Designing a minibinder for the THUMP domain of Pasteurella multocida ribosomal RNA large subunit methyltransferase K/L

Target sequence: TQYRVLLWTRLASRILLPIVTCKVYSDLDLYSAVVGQNWLDYFDEKAHFMVDFNGTNREIRHTQFGAMRVKDGIVDYFERVGKPRPNVDKSQPDIRIHAYLNREELVISLDL

Starting binder: MSDKSIWEFFFSEASEISLEARNDSLSHRVMTLLIKAEDDIEAGLSPSAELWGEIAEAFFKLAEQNGKNIEEILERFIRELNQ

Modelled complex:
């Protein structure tokens, strides 16, 4: 019982709210999966956000490129729905976006 | 300064700017051009002068549009050349 509480406390200290689970075989797949999510369900354009991208595969060979494309999809979503683009802020973000790519499996989560 | 070292300098600088860039098409273009140069380098080839020219032109435009000090970037590049 107490071990379970300690385990949940460790998991809760890195709370990842999964938003996207999809397969990524290309740059376009990555971008499309991100721009297609309803980001306003999670934050509005006034929030500062950052993207932490981990993992690579044959098509997304650099985490920096992956991070850029996730950012592109988020800001393009806001533009598409007629909102100002939210600002990226690595030092003091309101919202942390965690993306994990393993082979073709992409999981994007809010990292609270 | 080797092709790989030049590539690493531009990739590091461009990656940082691109994450926060407001011009998504330019940041995507710069990063894509750098990946093309990487393909050459990994194949044991030197990227063409034309490709390096495209990278440099797009990179400095990206940097300028995102408020970066071009002179400071060039000074860092030159210092790395002299190591």
């Amino acid at each position: 019982t107490q071990y379970r509480v300690l385990l949940w406390t460790r998991l809760a200290s890195r709370i990842l709210l999964p938003i996207v689970t999809c397969k990524v075989y290309s740059d376009l797949d990555l971008y499309s999966a991100v721009v297609g999510q309803n980001w306003l369900d999670y934050f509005d354009e006034k929030a500062h956000f950052m993207v932490d991208f981990n993992g690579t595969n044959r098509e997304i060979r650099h985490t920096q490129f992956g991070a850029m494309r996730v950012k592109d999809g988020i800001v393009d979503y806001f533009e598409r729905v007629g909102k100002p683009r939210p600002n990226v802020d690595k030092s003091q973000p309101d919202i942390r976006i965690h993306a994990y790519l393993n082979r073709e499996e992409l999981v994007i989560s809010l990292d609270l | 300064m080797s092709d790989k070292s030049i590539w690493e300098f531009f990739f590091s600088e461009a990656s940082e700017i691109s994450l926060e860039a407001r011009n998504d098409s330019l940041s995507h273009r710069v990063m894509t051009l750098l990946i093309k140069a990487e393909d050459d380098i990994e194949a044991g080839l030197s990227p063409s002068a034309e490709l390096w020219g495209e990278i440099a032109e797009a990179f400095f435009k990206l940097a300028e549009q995102n408020g970066k000090n071009i002179e400071e970037i060039l000074e860092r590049f030159i210092r790395e050349l002299n190591q």

Every structure and every effect on binding described here is a computed prediction, not a measurement.

1. The binder's loop residue Ala21 hydrogen-bonds through its backbone to target Lys71, while Glu38 in helix 2 forms a salt bridge with target Arg61 and a hydrogen bond with His62. Does the A21S + E38S mutant outperform the starting design? No, it is predicted to underperform. The mutant cannot be placed reliably on the target, so its contacts are unknown. Removing the acid beside Arg61 is a plausible cost, but either edit could be responsible.

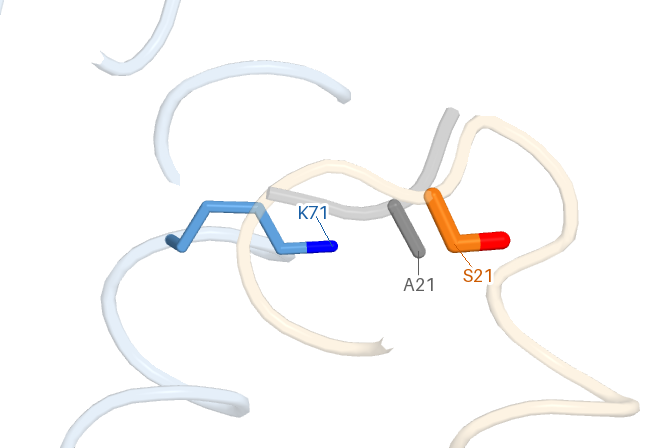
A21S beside target Lys71, with the old side chain in gray, the new one in orange and the target's residues in blue. Only one of the repeated predictions is pictured each time, with dashes for its possible hydrogen bonds; the discussion ignores those that don't recur across predictions.

2. His28, in binder helix 2, hydrogen-bonds to target Asp27 and rests against Phe65, Met68 and Arg69. After H28Y, does the binder hold on more or less avidly? More avidly, by prediction, and this becomes the running best. Tyr28 keeps the hydrogen bond and lies against Asp27, Phe65 and Arg69, while binder Thr32 now also reaches Phe65. The larger ring probably fills this site better while still offering the acid a donor.

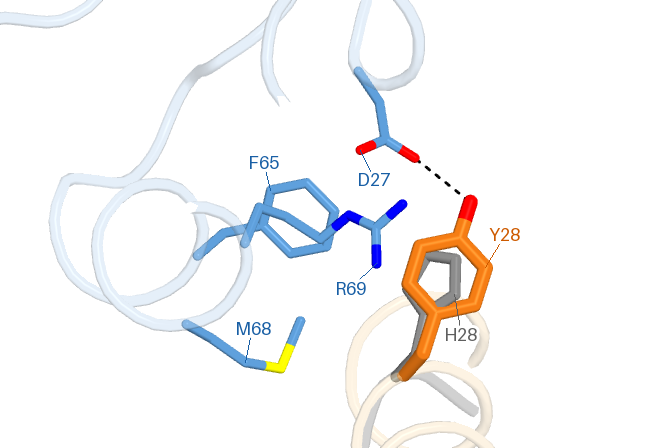
H28Y among target Asp27, Phe65, Met68 and Arg69.

3. Lys61, in binder helix 3, has no lasting contact with the target. If we introduce K61R, should we expect an improvement? No, expect no meaningful change, and the edit is not kept. The arginine stays clear of the target too. Some salt bridges come and go elsewhere, but exchanging one positive residue for another outside the interface seems to matter little.

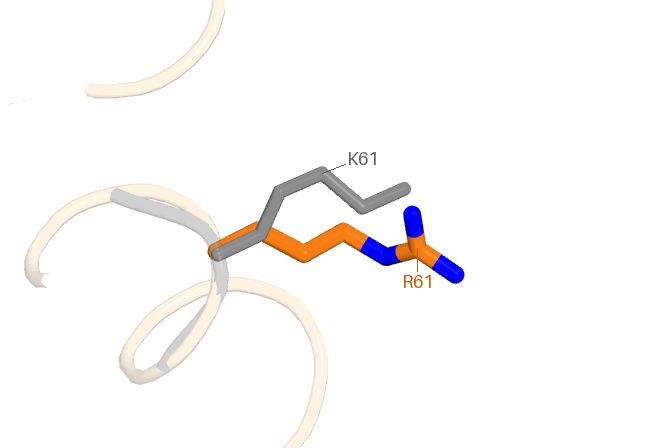
K61R, with no target residue near enough to be drawn.

4. Binder Tyr28 hydrogen-bonds to target Asp27 and also touches Phe65 and Arg69. Would the Y28E mutant bind more weakly than the running best, or more strongly? Far more weakly, the prediction says, so Tyr28 stays. No dependable bound arrangement emerges. The likely trouble is that glutamate gives up the aromatic surface and brings a negative charge toward Asp27.

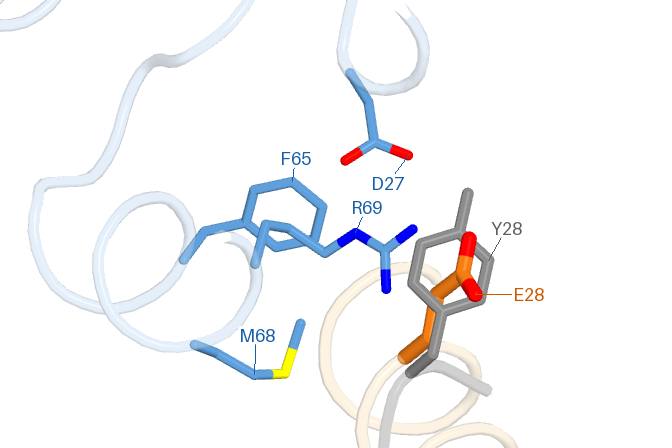
Y28E with target Asp27, Phe65, Met68 and Arg69.

5. In binder helix 1, Trp7 leans on target His62 and Leu19 on target Ala67. Assuming W7I + L19M is introduced, is binding predicted to drop? Yes, it is predicted to drop, and the pair is set aside. Ile7 has no settled contact with the target, whereas Met19 touches Ala67, Met68 and Lys71. Binder Glu38 also loses its salt bridge to target Arg61. The losses around Arg61 and His62 may explain the decline, though this mutant alone cannot separate the edits.

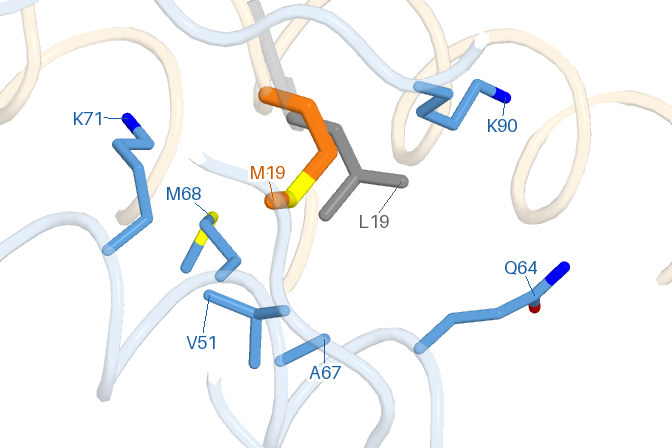
L19M with target Val51, Gln64, Ala67, Met68, Lys71 and Lys90.

6. In the running best, Leu19 still touches only target Ala67. Is L19M by itself favourable or unfavourable for binding? Favourable, as computed, and it joins the running best. Met19 reaches target Val51, Ala67, Met68 and Lys71, presumably because its long, flexible chain extends where branched leucine cannot. This points to W7I as the harmful part of the previous pair.

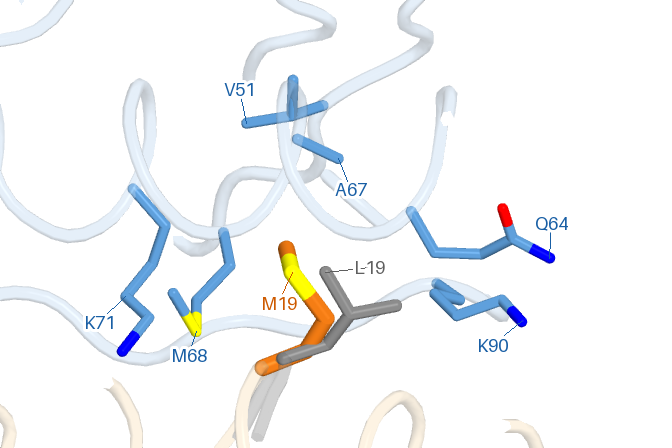
L19M among target Val51, Gln64, Ala67, Met68, Lys71 and Lys90.

7. Asp24, in binder helix 2, forms salt bridges with target Lys71 and Arg85, but also sits against Asp72 and near Asp76, which share its charge. Is it fair to say that D24Q outperforms the running best? Yes, it is predicted to, and it is carried forward. Gln24 hydrogen-bonds to Asp76 and to the backbone of Asp72, which it still touches. The backbone of binder Ala21 also gains a bond to target Lys71. Replacing repulsion with hydrogen bonds appears to be worth more than the salt bridges surrendered.

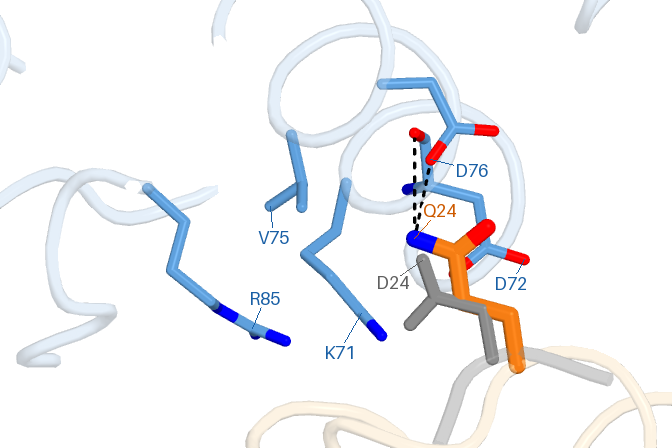
D24Q with target Lys71, Asp72, Val75, Asp76 and Arg85.

8. In binder helix 1, Phe11 lies against target His62 and Gln64, and Met19 against target Val51, Ala67, Met68 and Lys71. After F11Y + M19I, is binding more or less avid? Far less avid, in the prediction, and neither edit is kept. Tyr11 retains only His62, and Ile19 only Ala67. Polar contacts shift elsewhere, and binder Ile35 parts from target His62. The shorter, branched isoleucine probably lacks methionine's reach, but the added hydroxyl on Tyr11 may share the blame.

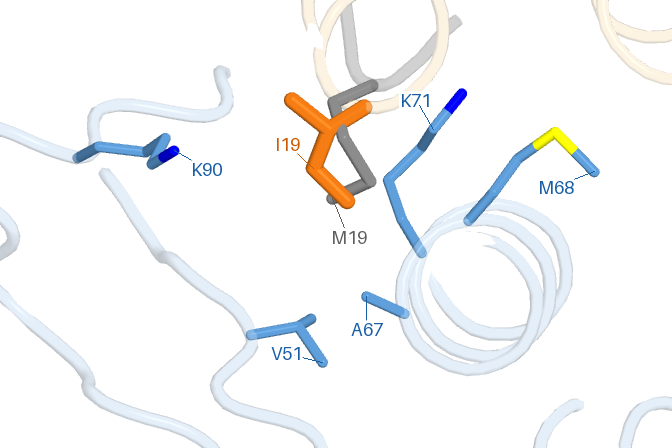
M19I with target Val51, Ala67, Met68, Lys71 and Lys90.

9. Binder Gln24 hydrogen-bonds to target Asp76 and the backbone of Asp72. Should we expect Q24H to improve the binder? No, expect a decline, so Gln24 remains. His24 hydrogen-bonds to both aspartates and touches target Asp72 and Val75, while a backbone bond to target Arg85 passes from binder Ala21 to Arg22. Binder Glu16 even gains a salt bridge to target Lys90. These contacts do not explain the decline; perhaps the rigid ring fits less comfortably than a flexible amide.

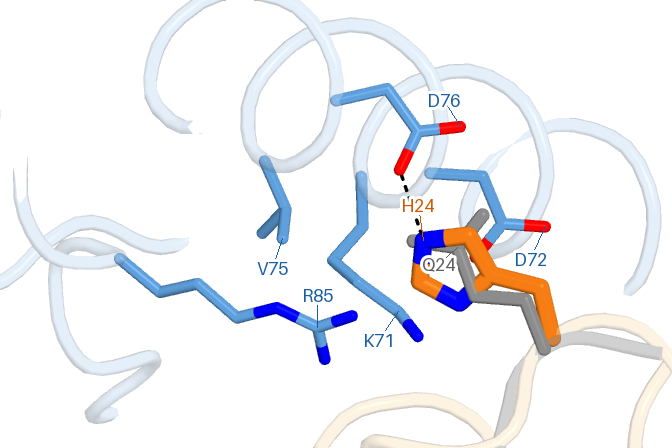
Q24H with target Lys71, Asp72, Val75, Asp76 and Arg85.

10. Ser18, in binder helix 1, touches target Met68 and hydrogen-bonds through its backbone to Lys71. Would the S18G mutant bind more weakly or more strongly? Probably neither: predicted binding is roughly equal, and the running best is unchanged. Gly18 loses Met68 but keeps the bond to Lys71, which needs no side chain. That suggests the serine side chain contributes little.

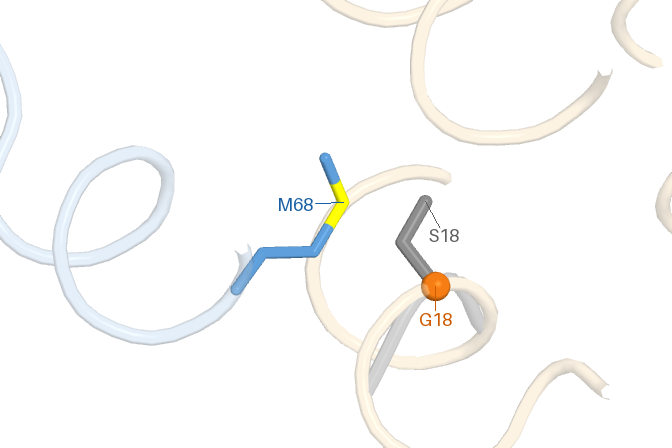
S18G beside target Met68.

11. Binder Ser18 still meets target Met68 and Lys71, while Phe77, in binder helix 4, makes no persistent target contact. With S18A + F77M, is binding predicted to drop? No, it is predicted to rise slightly, and both edits enter the running best. Ala18 makes the same contacts as serine, Met77 stays off the target, and binder Gln24 loses its bond to the backbone of target Asp72. Alanine's preference for helices might help, but the contacts do not account for the gain, and neither edit can be credited alone.

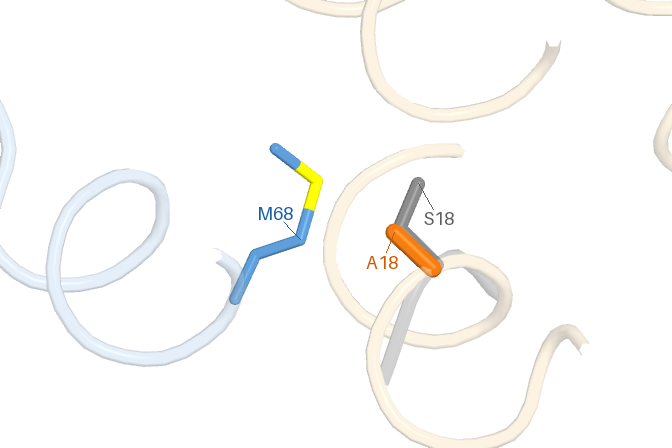
S18A beside target Met68.

12. Binder Ala18 rests on target Met68, with its backbone bonded to Lys71. Is A18S, which restores serine while keeping Met77, favourable or unfavourable? Neither; it is computed to be neutral, and Ala18 stays. Ser18 keeps both contacts, although binder Met19 slips away from target Val51. The position seems tolerant of small residues, so the previous slight gain cannot safely be assigned to alanine.

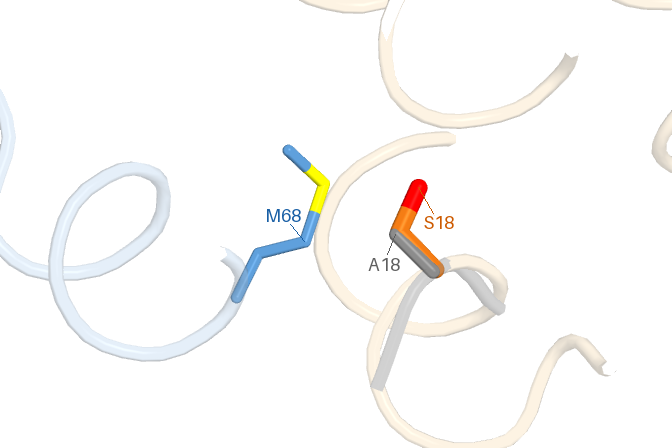
A18S beside target Met68.

13. In the current running best, Tyr28 still hydrogen-bonds to target Asp27 and lies against Phe65 and Arg69. Does Y28E outperform it in this setting? No, it is predicted to underperform by a wide margin, and is discarded. Glu28 forms a salt bridge with Arg69 but sits near the like charge of Asp27. Target Phe65 loses both the ring and binder Thr32, and binder Ile35 loses its backbone bond to target Arg61. The new charge pair apparently cannot repay the repulsion and lost packing.

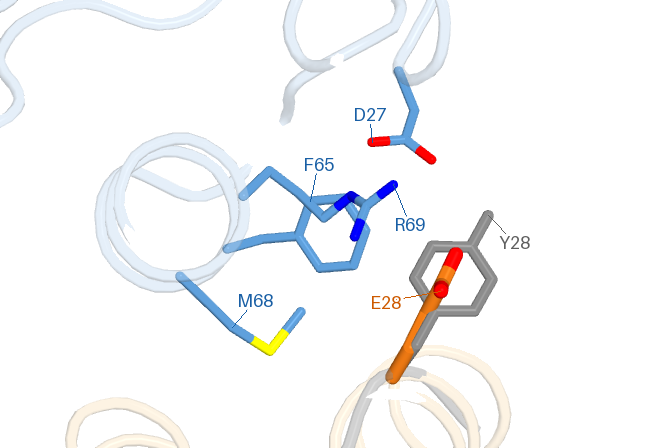
Y28E among target Asp27, Phe65, Met68 and Arg69.

14. Ser15, in binder helix 1, sits against target Gln64. After S15Q, does the binder attach more or less avidly? Less avidly, as modelled, so serine is retained. Gln15 still touches Gln64 and finds no new partner, while binder Ile35 loses its backbone bond to target Arg61. The local contacts give no clear reason, though extra bulk might nudge the binder out of position.

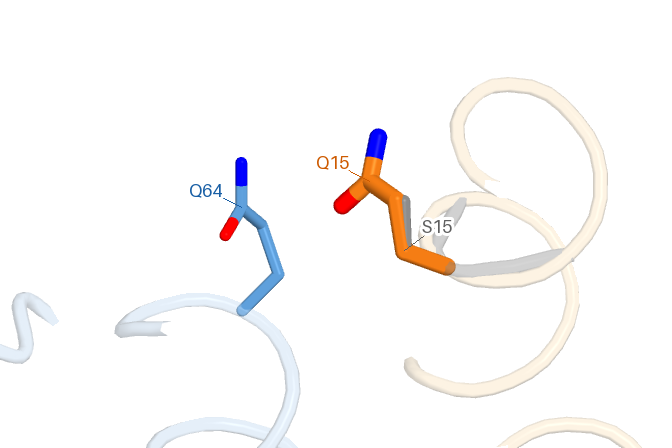
S15Q beside target Gln64.

15. Ile35, in binder helix 2, nestles against target His62 and Phe65 and hydrogen-bonds through its backbone to Arg61. If we introduce I35Y, should we expect a better binder? No, a decline is expected, and Ile35 stays. Tyr35 touches all of those residues and bonds to the backbone of Arg61. However, binder Thr32 loses Phe65, and binder Glu38 settles against His62 but gives up its salt bridge to Arg61. The large ring seems to fit at its neighbours' expense.

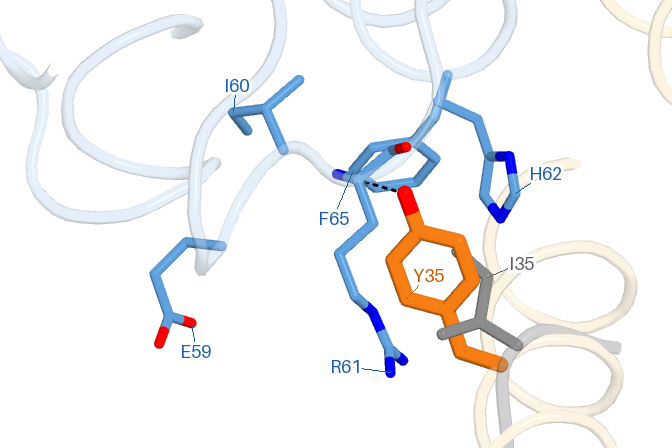
I35Y with target Glu59, Ile60, Arg61, His62 and Phe65.

The best design overall is mutant 11, which carries S18A + M19 from L19M together with D24Q + H28Y + F77M. It is predicted to bind far better than the start, with a confidently modelled interface.

Final binder: MSDKSIWEFFFSEASEIAMEARNQSLSYRVMTLLIKAEDDIEAGLSPSAELWGEIAEAFFKLAEQNGKNIEEILERMIRELNQ

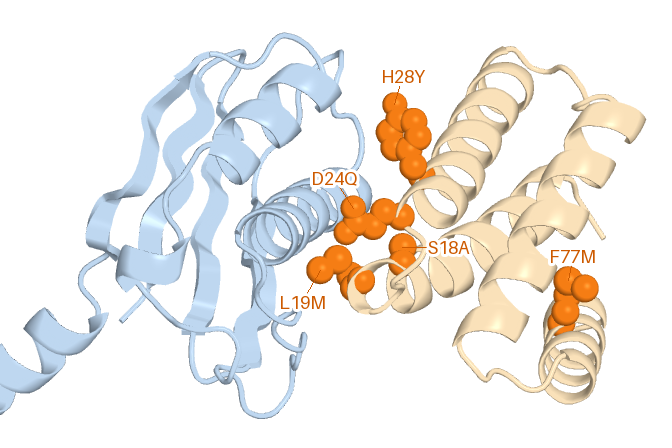
The whole final complex, with the target in pale blue, the binder in pale orange and side chains that differ from the start as orange spheres.

What does this target want from a binder? The predictions favour two helices covering the target's surface from Arg61 to Asp76. The clearest gains come from three binder positions. Position 28 prefers tyrosine, whose ring meets target Phe65 and Arg69 and which hydrogen-bonds to Asp27. Position 19 prefers long, flexible methionine, reaching target Val51, Ala67, Met68 and Lys71. Position 24 prefers glutamine's neutral amide beside target Asp72 and Asp76.

Around these, the favoured design keeps aromatic Trp7 and Phe11 on target His62, small Ser15 against target Gln64, and Met31, Thr32 and Ile35 around target Phe65. Its acidic Glu38 and Asp39 pair with target Arg61. Binder positions 18 and 21 hold target Lys71 through their backbones, and small residues appear largely interchangeable at 18.

Above all, the predictions disfavour glutamate at binder position 28. They also count against histidine or aspartate at 24, glutamine at 15, tyrosine at 35 and, alongside Met19, isoleucine at 7. A21S + E38S and F11Y + M19I are disfavoured as pairs, with the individual effects unresolved. Added contacts alone do not ensure better predicted binding, so a new side chain is best judged together with the charges it approaches and the contacts it displaces.